The target is a carboxypeptidase family protein from Alphaproteobacteria, and the sequence shown may be only one domain of it.

Target sequence: MIRPALVLLLLGLSAGITQAQSPSATISGELSYPSDHIPQDLRICAISLLTREGICTSRKTRRGRVTRYELKVPPGSYHVHATTAEWDGPPAYYSEFVTCGLDIKCPSHKPIAVTVKAGERRDGVHPGDWYAN

Starting nanobody, numbered sequentially along the chain: EVQLVESGGGLVQAGGSLRLSCVASGINYNLGFMAWYRQPPGNERDWVATIDEDDTRYADSVKGRFTVSRDNAKNTLYLQMNSLEPEDTATYYCWDMVTLIWGQGTLVTVSS

In silico complex, binder last:
Amino acid sequence: MIRPALVLLLLGLSAGITQAQSPSATISGELSYPSDHIPQDLRICAISLLTREGICTSRKTRRGRVTRYELKVPPGSYHVHATTAEWDGPPAYYSEFVTCGLDIKCPSHKPIAVTVKAGERRDGVHPGDWYAN
Amino acid sequence: EVQLVESGGGLVQAGGSLRLSCVASGINYNLGFMAWYRQPPGNERDWVATIDEDDTRYADSVKGRFTVSRDNAKNTLYLQMNSLEPEDTATYYCWDMVTLIWGQGTLVTVSS
Repeated sequence: MIRPALVLLLLGLSAGITQAQSPSATISGELSYPSDHIPQDLRICAISLLTREGICTSRKTRRGRVTRYELKVPPGSYHVHATTAEWDGPPAYYSEFVTCGLDIKCPSHKPIAVTVKAGERRDGVHPGDWYAN
Repeated sequence: EVQLVESGGGLVQAGGSLRLSCVASGINYNLGFMAWYRQPPGNERDWVATIDEDDTRYADSVKGRFTVSRDNAKNTLYLQMNSLEPEDTATYYCWDMVTLIWGQGTLVTVSS
């Protein structure tokens, strides 16, 4: 006589699903550095202009000669910058200098506020202004 | 409106130490994105140190001698300066990386 082994299958999906994350947005762009390489420790942060909290990554994706980053952030407004221990200077922002073309004639290094909505994908945010002081 | 007020500057002999404070007022602050700059007499403003959440970074000229820290409960950013050299003579400014506001500066003079 074999006893039926009662295996209670506990449904393990309950608590994890009920803690659904807020809808996020994506900020992405290309990385640069005034050298022939991208530092391995290069860190990209989106800093909330409202809460003053930062969401950062050092994760990079390379395709050919282009190195990129991606950040998932709550909806909001951000300054985006890059830092590395190899750089003896201030952080590199996504700034008016970047959107002007990194040209000596560009008049401004002012960081650009990046405003994103829930579910939005905002590309072209290049934290490449290594030339502010 | 946000204000940043530096203090703790003064005259010190080479090899001495000072601690600078930067008090933020006018908002509820997380001081996780702040920097210190200095302006030597007759020169441009130079980067000294950055605090970025728990990550701190320093200019090569001050590495190992200067330490940045924060106390969010007191809305205060600190710069501990040890083994001071005459070339550290400058007006020291704190900078808020979120609002882009500068403090008024505090003068540090290091005599030989």

Every structure and every outcome described here was computed by a structure prediction model, and none has been tested at the bench.

## Trial 1: R57K and V98L

R57, in CDR2 of the binder, formed a salt bridge with the target's D41 and packed against T83 and T84. V98, in CDR3, rested on the target's L49 and R52. R57K kept the positive charge, while V98L made a small greasy side chain larger. The double mutant was a poorer predicted binder, so the starting design remained the parent sequence. The model gave no trustworthy placement for the variant, so its contacts cannot be read. Extra bulk at 98 or the loss of arginine at 57 may have been at fault; the pair does not say which.

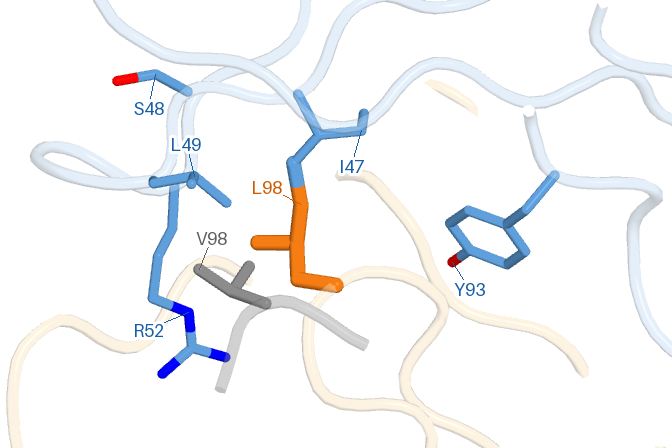
V98L in close-up, with the old side chain in gray, the new one in orange and the target's I47, S48, L49, R52 and Y93 in blue. Only one of the repeated predictions is pictured each time, with dashes for its possible hydrogen bonds; the text goes by what most predictions agree on, which may be fewer bonds.

## Trial 2: N30G

N30 sits in CDR1, where its backbone hydrogen-bonded to the target's R52. N30G removed the side chain altogether. Predicted affinity decreased, and the parent sequence was again left unchanged. No reliable pose emerged for the variant. Glycine still has a backbone that could make the bond, so the likelier reason is flexibility: without a side chain, the loop may be held less firmly in place.

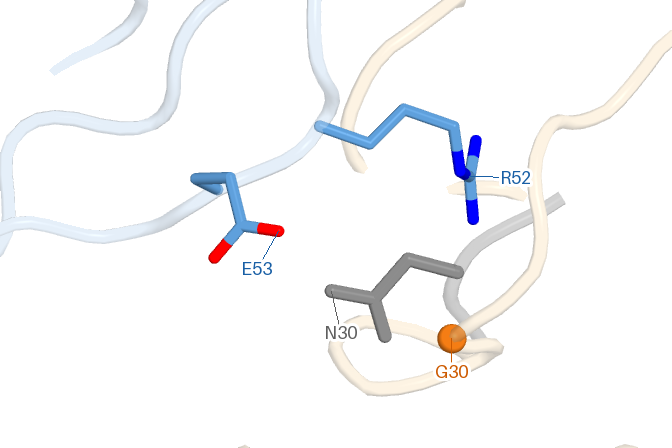
N30G in close-up, beside the target's R52 and E53.

## Trial 3: T50L and D52E

Both positions lie in CDR2. T50 had no lasting contact with the target, while D52 formed a salt bridge with the target's R43. T50L brought in a larger, greasy side chain, and D52E lengthened an acidic one. The double mutant came out far ahead in the prediction and became the new parent sequence. L50 now packed against the target's T83. E52 kept the salt bridge with R43 and added hydrogen bonds to H81 and T83. Nearby, I27 took over from Y29 in packing against R52, and F33 let go of E53. The longer acid probably reached more partners without giving up its charge pairing, but the two mutations were not separated.

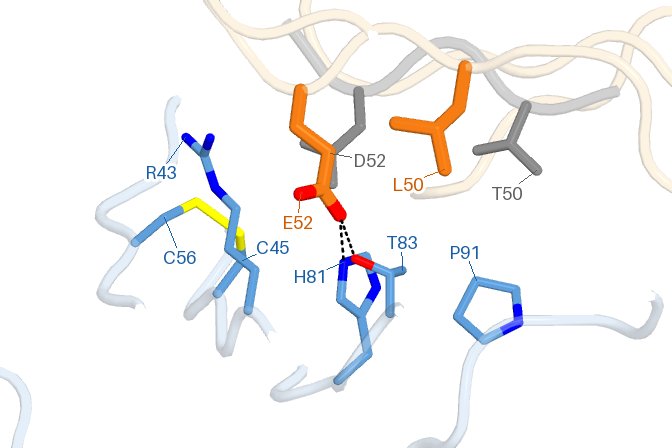
D52E and T50L in close-up, with the target's R43, C45, C56, H81, T83 and P91.

## Trial 4: M97F

M97, in CDR3, touched the target through its backbone, which hydrogen-bonded to Y93. M97F replaced a flexible side chain with an aromatic ring. The mutant was a better predicted binder and was carried forward as the parent sequence. F97 kept the backbone bond to Y93, and its ring packed against the target's I47, H81 and P91. The gain is plausibly due to that new, largely nonpolar contact.

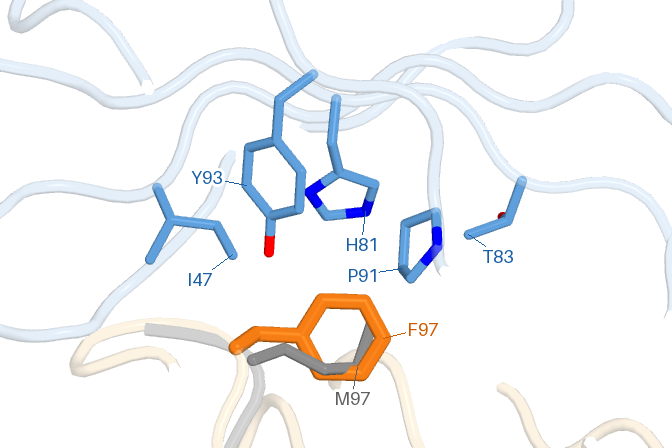
M97F in close-up, with the target's I47, H81, T83, P91 and Y93.

## Trial 5: N30E and V98Y

In the new parent sequence, N30 both hydrogen-bonded to the target's R52 through its backbone and packed against it, and V98 packed against the same arginine. N30E placed an acid near that positive charge, and V98Y put a large aromatic side chain where a small one had been. The pair was expected to be a much weaker binder, and the parent sequence stood. The model offered no dependable pose. An acid near an arginine might look attractive, so charge alone does not explain the result. Crowding by Y98 is one possibility, but the mutations were not tested apart.

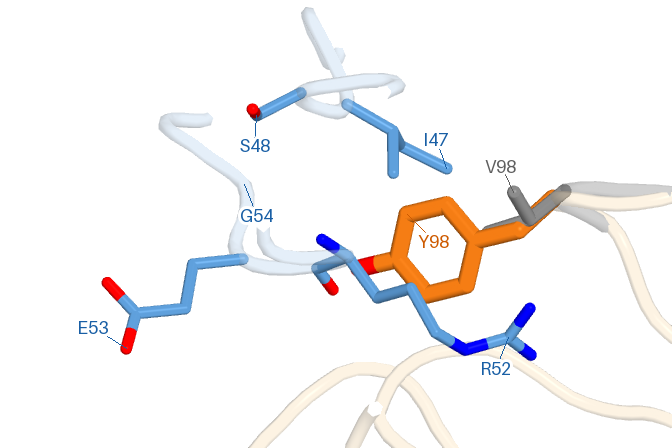
V98Y laid onto the parent sequence's pose, near the target's I47, S48, R52, E53 and G54.

## Trial 6: D96H

D96, in CDR3, formed a salt bridge with the target's R52. D96H exchanged the acid for an imidazole ring. This single mutation was expected to hurt binding badly, and it was not kept. The variant's placement was too uncertain to interpret contact by contact. The simplest inference is that the binder lost the negative charge that had faced R52, and histidine cannot supply one.

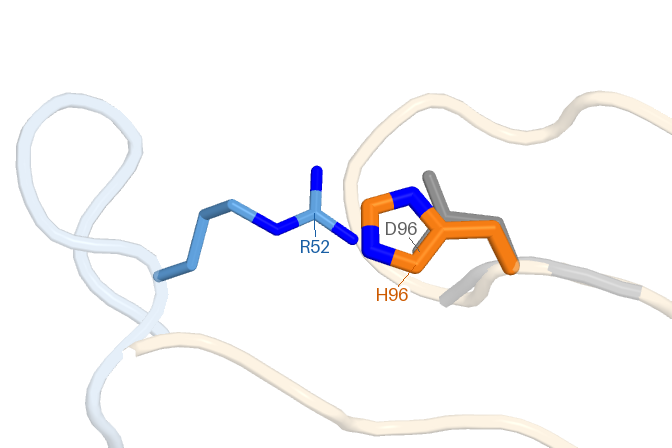
D96H laid onto the parent sequence's pose, next to the target's R52.

## Trial 7: F97Q

By now F97 packed against the target's I47, H81 and P91, with its backbone bonded to Y93. F97Q kept a fairly long side chain but made it polar. Predicted affinity decreased sharply, and F97 stayed. Q97 retained the backbone bond to Y93 and hydrogen-bonded to H81, but the packing on I47 and P91 was gone. E52 also lost its hydrogen bond to T83. A few small packing contacts appeared elsewhere, through F33, W47 and V98. One polar bond apparently did not make up for the lost ring, which agrees with the result of M97F.

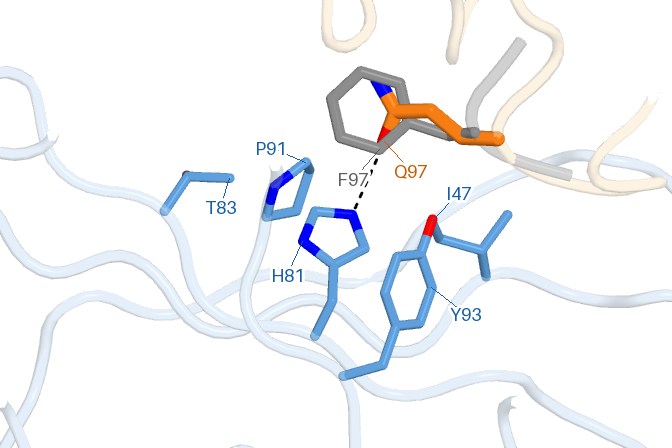
F97Q in close-up, with the target's I47, H81, T83, P91 and Y93.

## Trial 8: N30S and L50I

N30 still held the target's R52 through its backbone and by packing, and L50 packed against T83. N30S shortened a polar side chain, while L50I moved the branch point of a greasy one. Together they came out far behind in the prediction, and the parent sequence was retained. Neither S30 nor I50 kept a stable contact with the target. W95 of the binder also lost its packing on P91 and Y93, and W47 lost a backbone bond to D88. Even conservative replacements seem poorly tolerated here, though the blame cannot be divided between them.

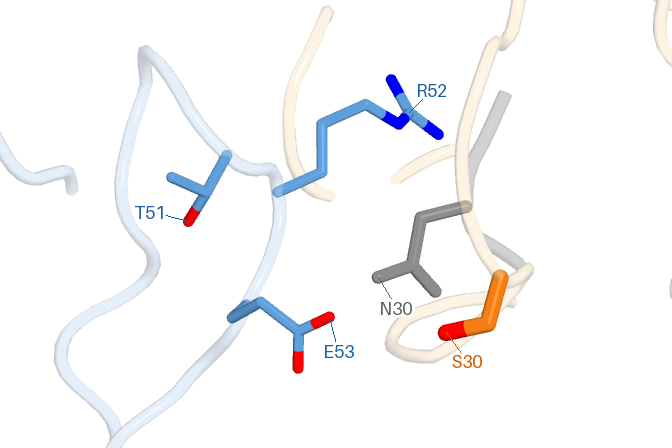
N30S in close-up, with the target's T51, R52 and E53.

## Trial 9: L100I

L100, near the end of CDR3, packed against the target's Y93 and P111. L100I kept the size and greasiness and changed only the branching. The variant was a poorer predicted binder, so L100 remained. I100 touched the same two residues, and the listed contacts do not explain the drop. A subtle difference in fit is possible, but nothing here shows it.

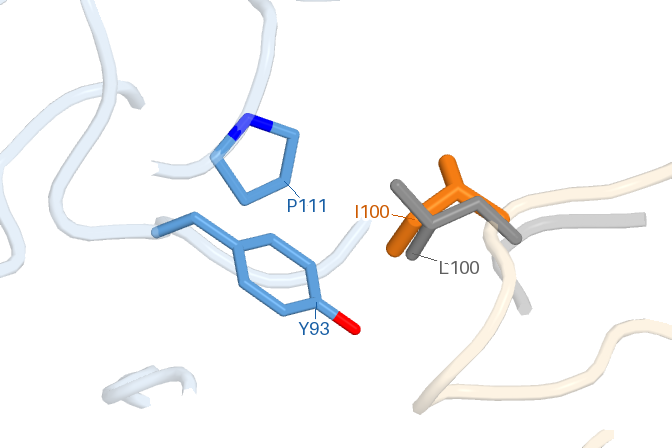
L100I in close-up, with the target's Y93 and P111.

## Trial 10: R57K

This trial took one mutation from trial 1 on its own, in the improved parent sequence. R57 formed a salt bridge with the target's D41, and its side chain also hydrogen-bonded to D41's backbone and to T83. It packed against R43 despite the like charges. R57K was expected to weaken binding, and arginine was kept. K57 instead hydrogen-bonded to the backbone of W87 and G89, and F33 lost its packing on C45, C56 and H81. Lysine carries the same charge but has fewer hydrogen-bonding groups, which may be why it was a poor substitute.

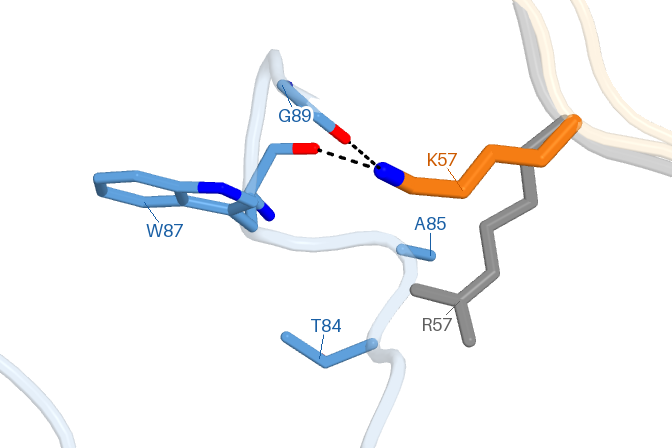
R57K in close-up, with the old binder laid onto the new pose and the target's T84, A85, W87 and G89 shown.

## Trial 11: N30W and E52F

N30 held the target's R52 as before, and E52 joined a salt bridge with R43 to hydrogen bonds with H81 and T83. N30W introduced a very large aromatic side chain, and E52F traded an acid for a greasy ring. The double mutant was a far poorer predicted binder, and the parent sequence did not change. With no confident placement, the contacts explain little. The bulk of W30 and the loss of E52's charge are both candidates.

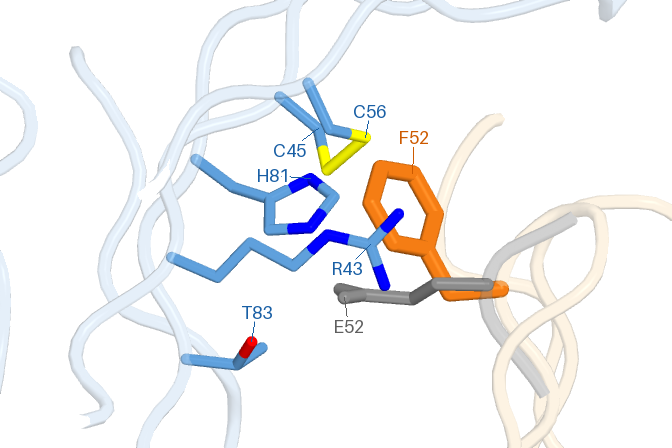
E52F laid onto the parent sequence's pose, with the target's R43, C45, C56, H81 and T83.

## Trial 12: F33Y and E52F

E52F was tried again with a different partner. F33, in CDR1, packed against the target's C45, I47, G54, C56 and H81, while E52 had the polar contacts just described. F33Y added a hydroxyl to the ring. This time the pair came out ahead in the prediction and became the parent sequence. The binder shifted on the target. F52 now packed against P91 and Y93, Y33 kept I47 and H81, and W47 gained G89, P90 and N133. Aromatic packing on a proline and a tyrosine may have repaid the loss of the salt bridge with R43, but F33Y may have contributed too.

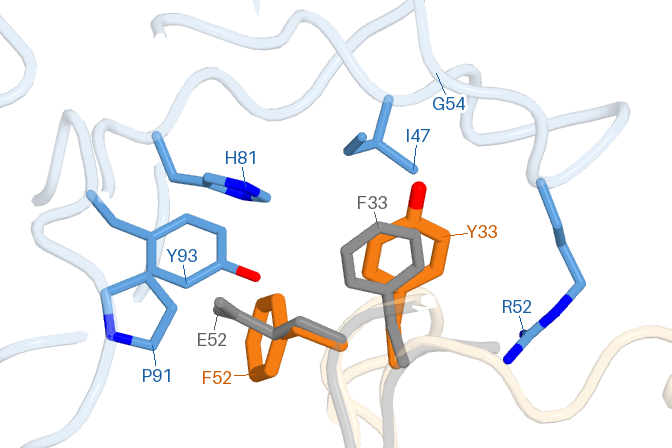
F33Y and E52F in close-up, with the old binder laid onto the new pose and the target's I47, R52, G54, H81, P91 and Y93 shown.

## Trial 13: F52E and R57L

In the shifted pose, F52 packed against the target's P91 and Y93, and R57's side chain hydrogen-bonded to the backbone of T84, W87 and G89. F52E restored the acid, and R57L removed the positive charge. The result was a much weaker predicted binder, and the parent sequence was kept. The pose moved again. E52 recovered its hydrogen bonds to H81 and T83, but L57 found no lasting partner. Contacts from W47 to N133, L50 to P90 and K63 to D88 were lost. Leucine cannot make arginine's hydrogen bonds, a likely part of the cost.

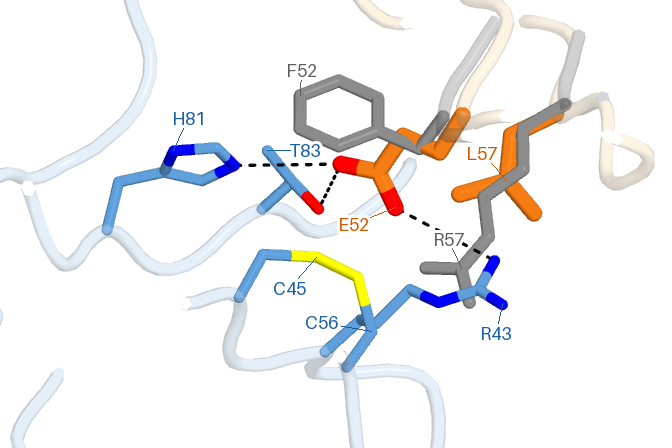
F52E and R57L in close-up, with the old binder laid onto the new pose and the target's R43, C45, C56, H81 and T83 shown.

## Trial 14: R57L

Here R57L was tested alone, against the same three backbone hydrogen bonds to T84, W87 and G89. Predicted affinity again decreased by a large margin, and R57 stayed. No trustworthy pose was found. R57L is therefore enough to do harm by itself, probably because a greasy side chain replaces a charged one rich in hydrogen bonds. The effect of F52E remains unsettled.

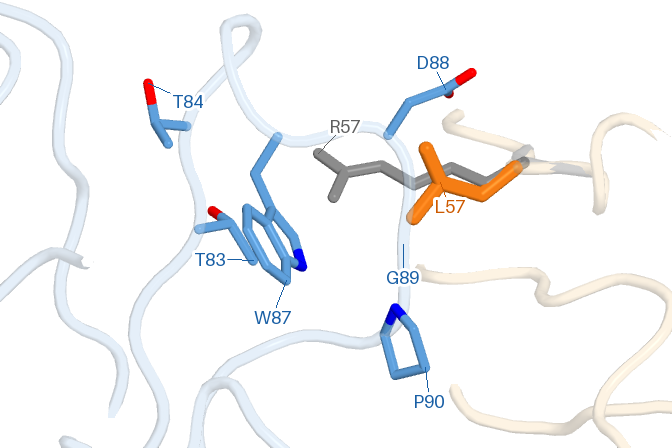
R57L laid onto the parent sequence's pose, with the target's T83, T84, W87, D88, G89 and P90.

## Trial 15: L50T

L50 had come to pack against the target's P90. L50T returned the position to the residue it had in the starting design. The mutant was expected to be a weaker binder and was not adopted. T50 made only slight contact with P91, while W47 lost N133 and R57 lost its bond to G89's backbone. Threonine is smaller and more polar, so it probably covers the prolines less well.

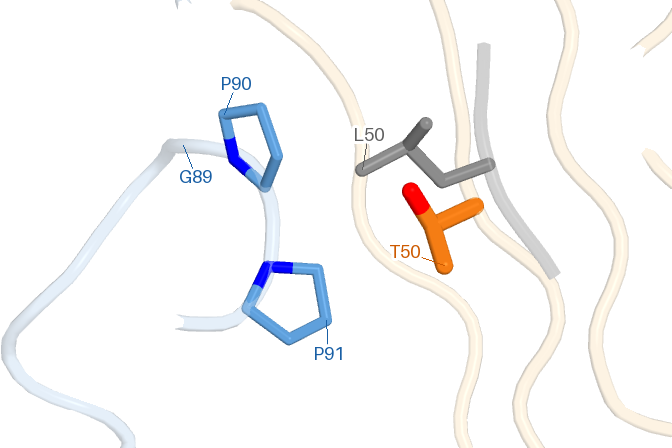
L50T in close-up, with the target's G89, P90 and P91.

## The best design

The best predicted binder was the design from trial 12, which carries F33Y, T50L, D52F and M97F relative to the start and came out far ahead of it.

Final sequence: EVQLVESGGGLVQAGGSLRLSCVASGINYNLGYMAWYRQPPGNERDWVALIFEDDTRYADSVKGRFTVSRDNAKNTLYLQMNSLEPEDTATYYCWDFVTLIWGQGTLVTVSS

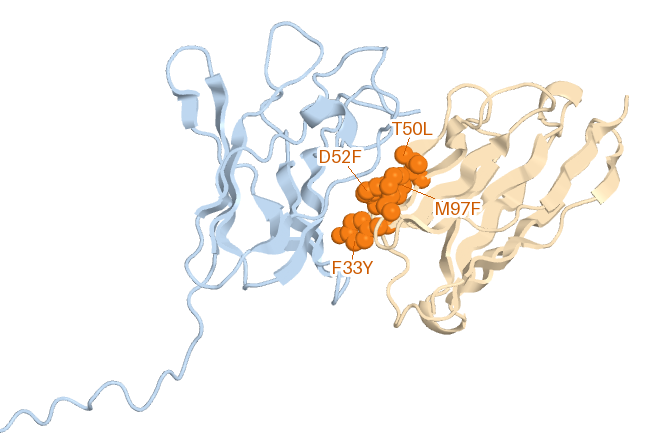
The whole final complex, with the target in pale blue, the binder in pale orange and the side chains that differ from the start as orange spheres.

## What this target wants from a binder

The predictions favor an aromatic and greasy center flanked by polar anchors. Position 97 gives the clearest lesson: phenylalanine did better than methionine and much better than glutamine, so a ring is favored near the target's I47, H81, P91 and Y93. Position 50 favors leucine over threonine; isoleucine failed only alongside N30S. L100 is best left alone, though the reason is unclear.

At position 52, an acid reaching R43 and a phenylalanine packing on P91 and Y93 each appeared in improved designs, but always with a second mutation. The better choice may depend on the pose and on residue 33.

Among the anchors, the predictions favor an acid at 96 to face the target's R52, and arginine at 57, where lysine was worse and leucine much worse. N30 is also worth keeping: glycine hurt by itself, while glutamate, serine and tryptophan failed only in pairs. V98 likewise seems best kept small, but leucine and tyrosine were never tested there alone.

The changes to avoid are those that remove the charge at 96 or 57, or put a polar side chain in place of the ring at 97.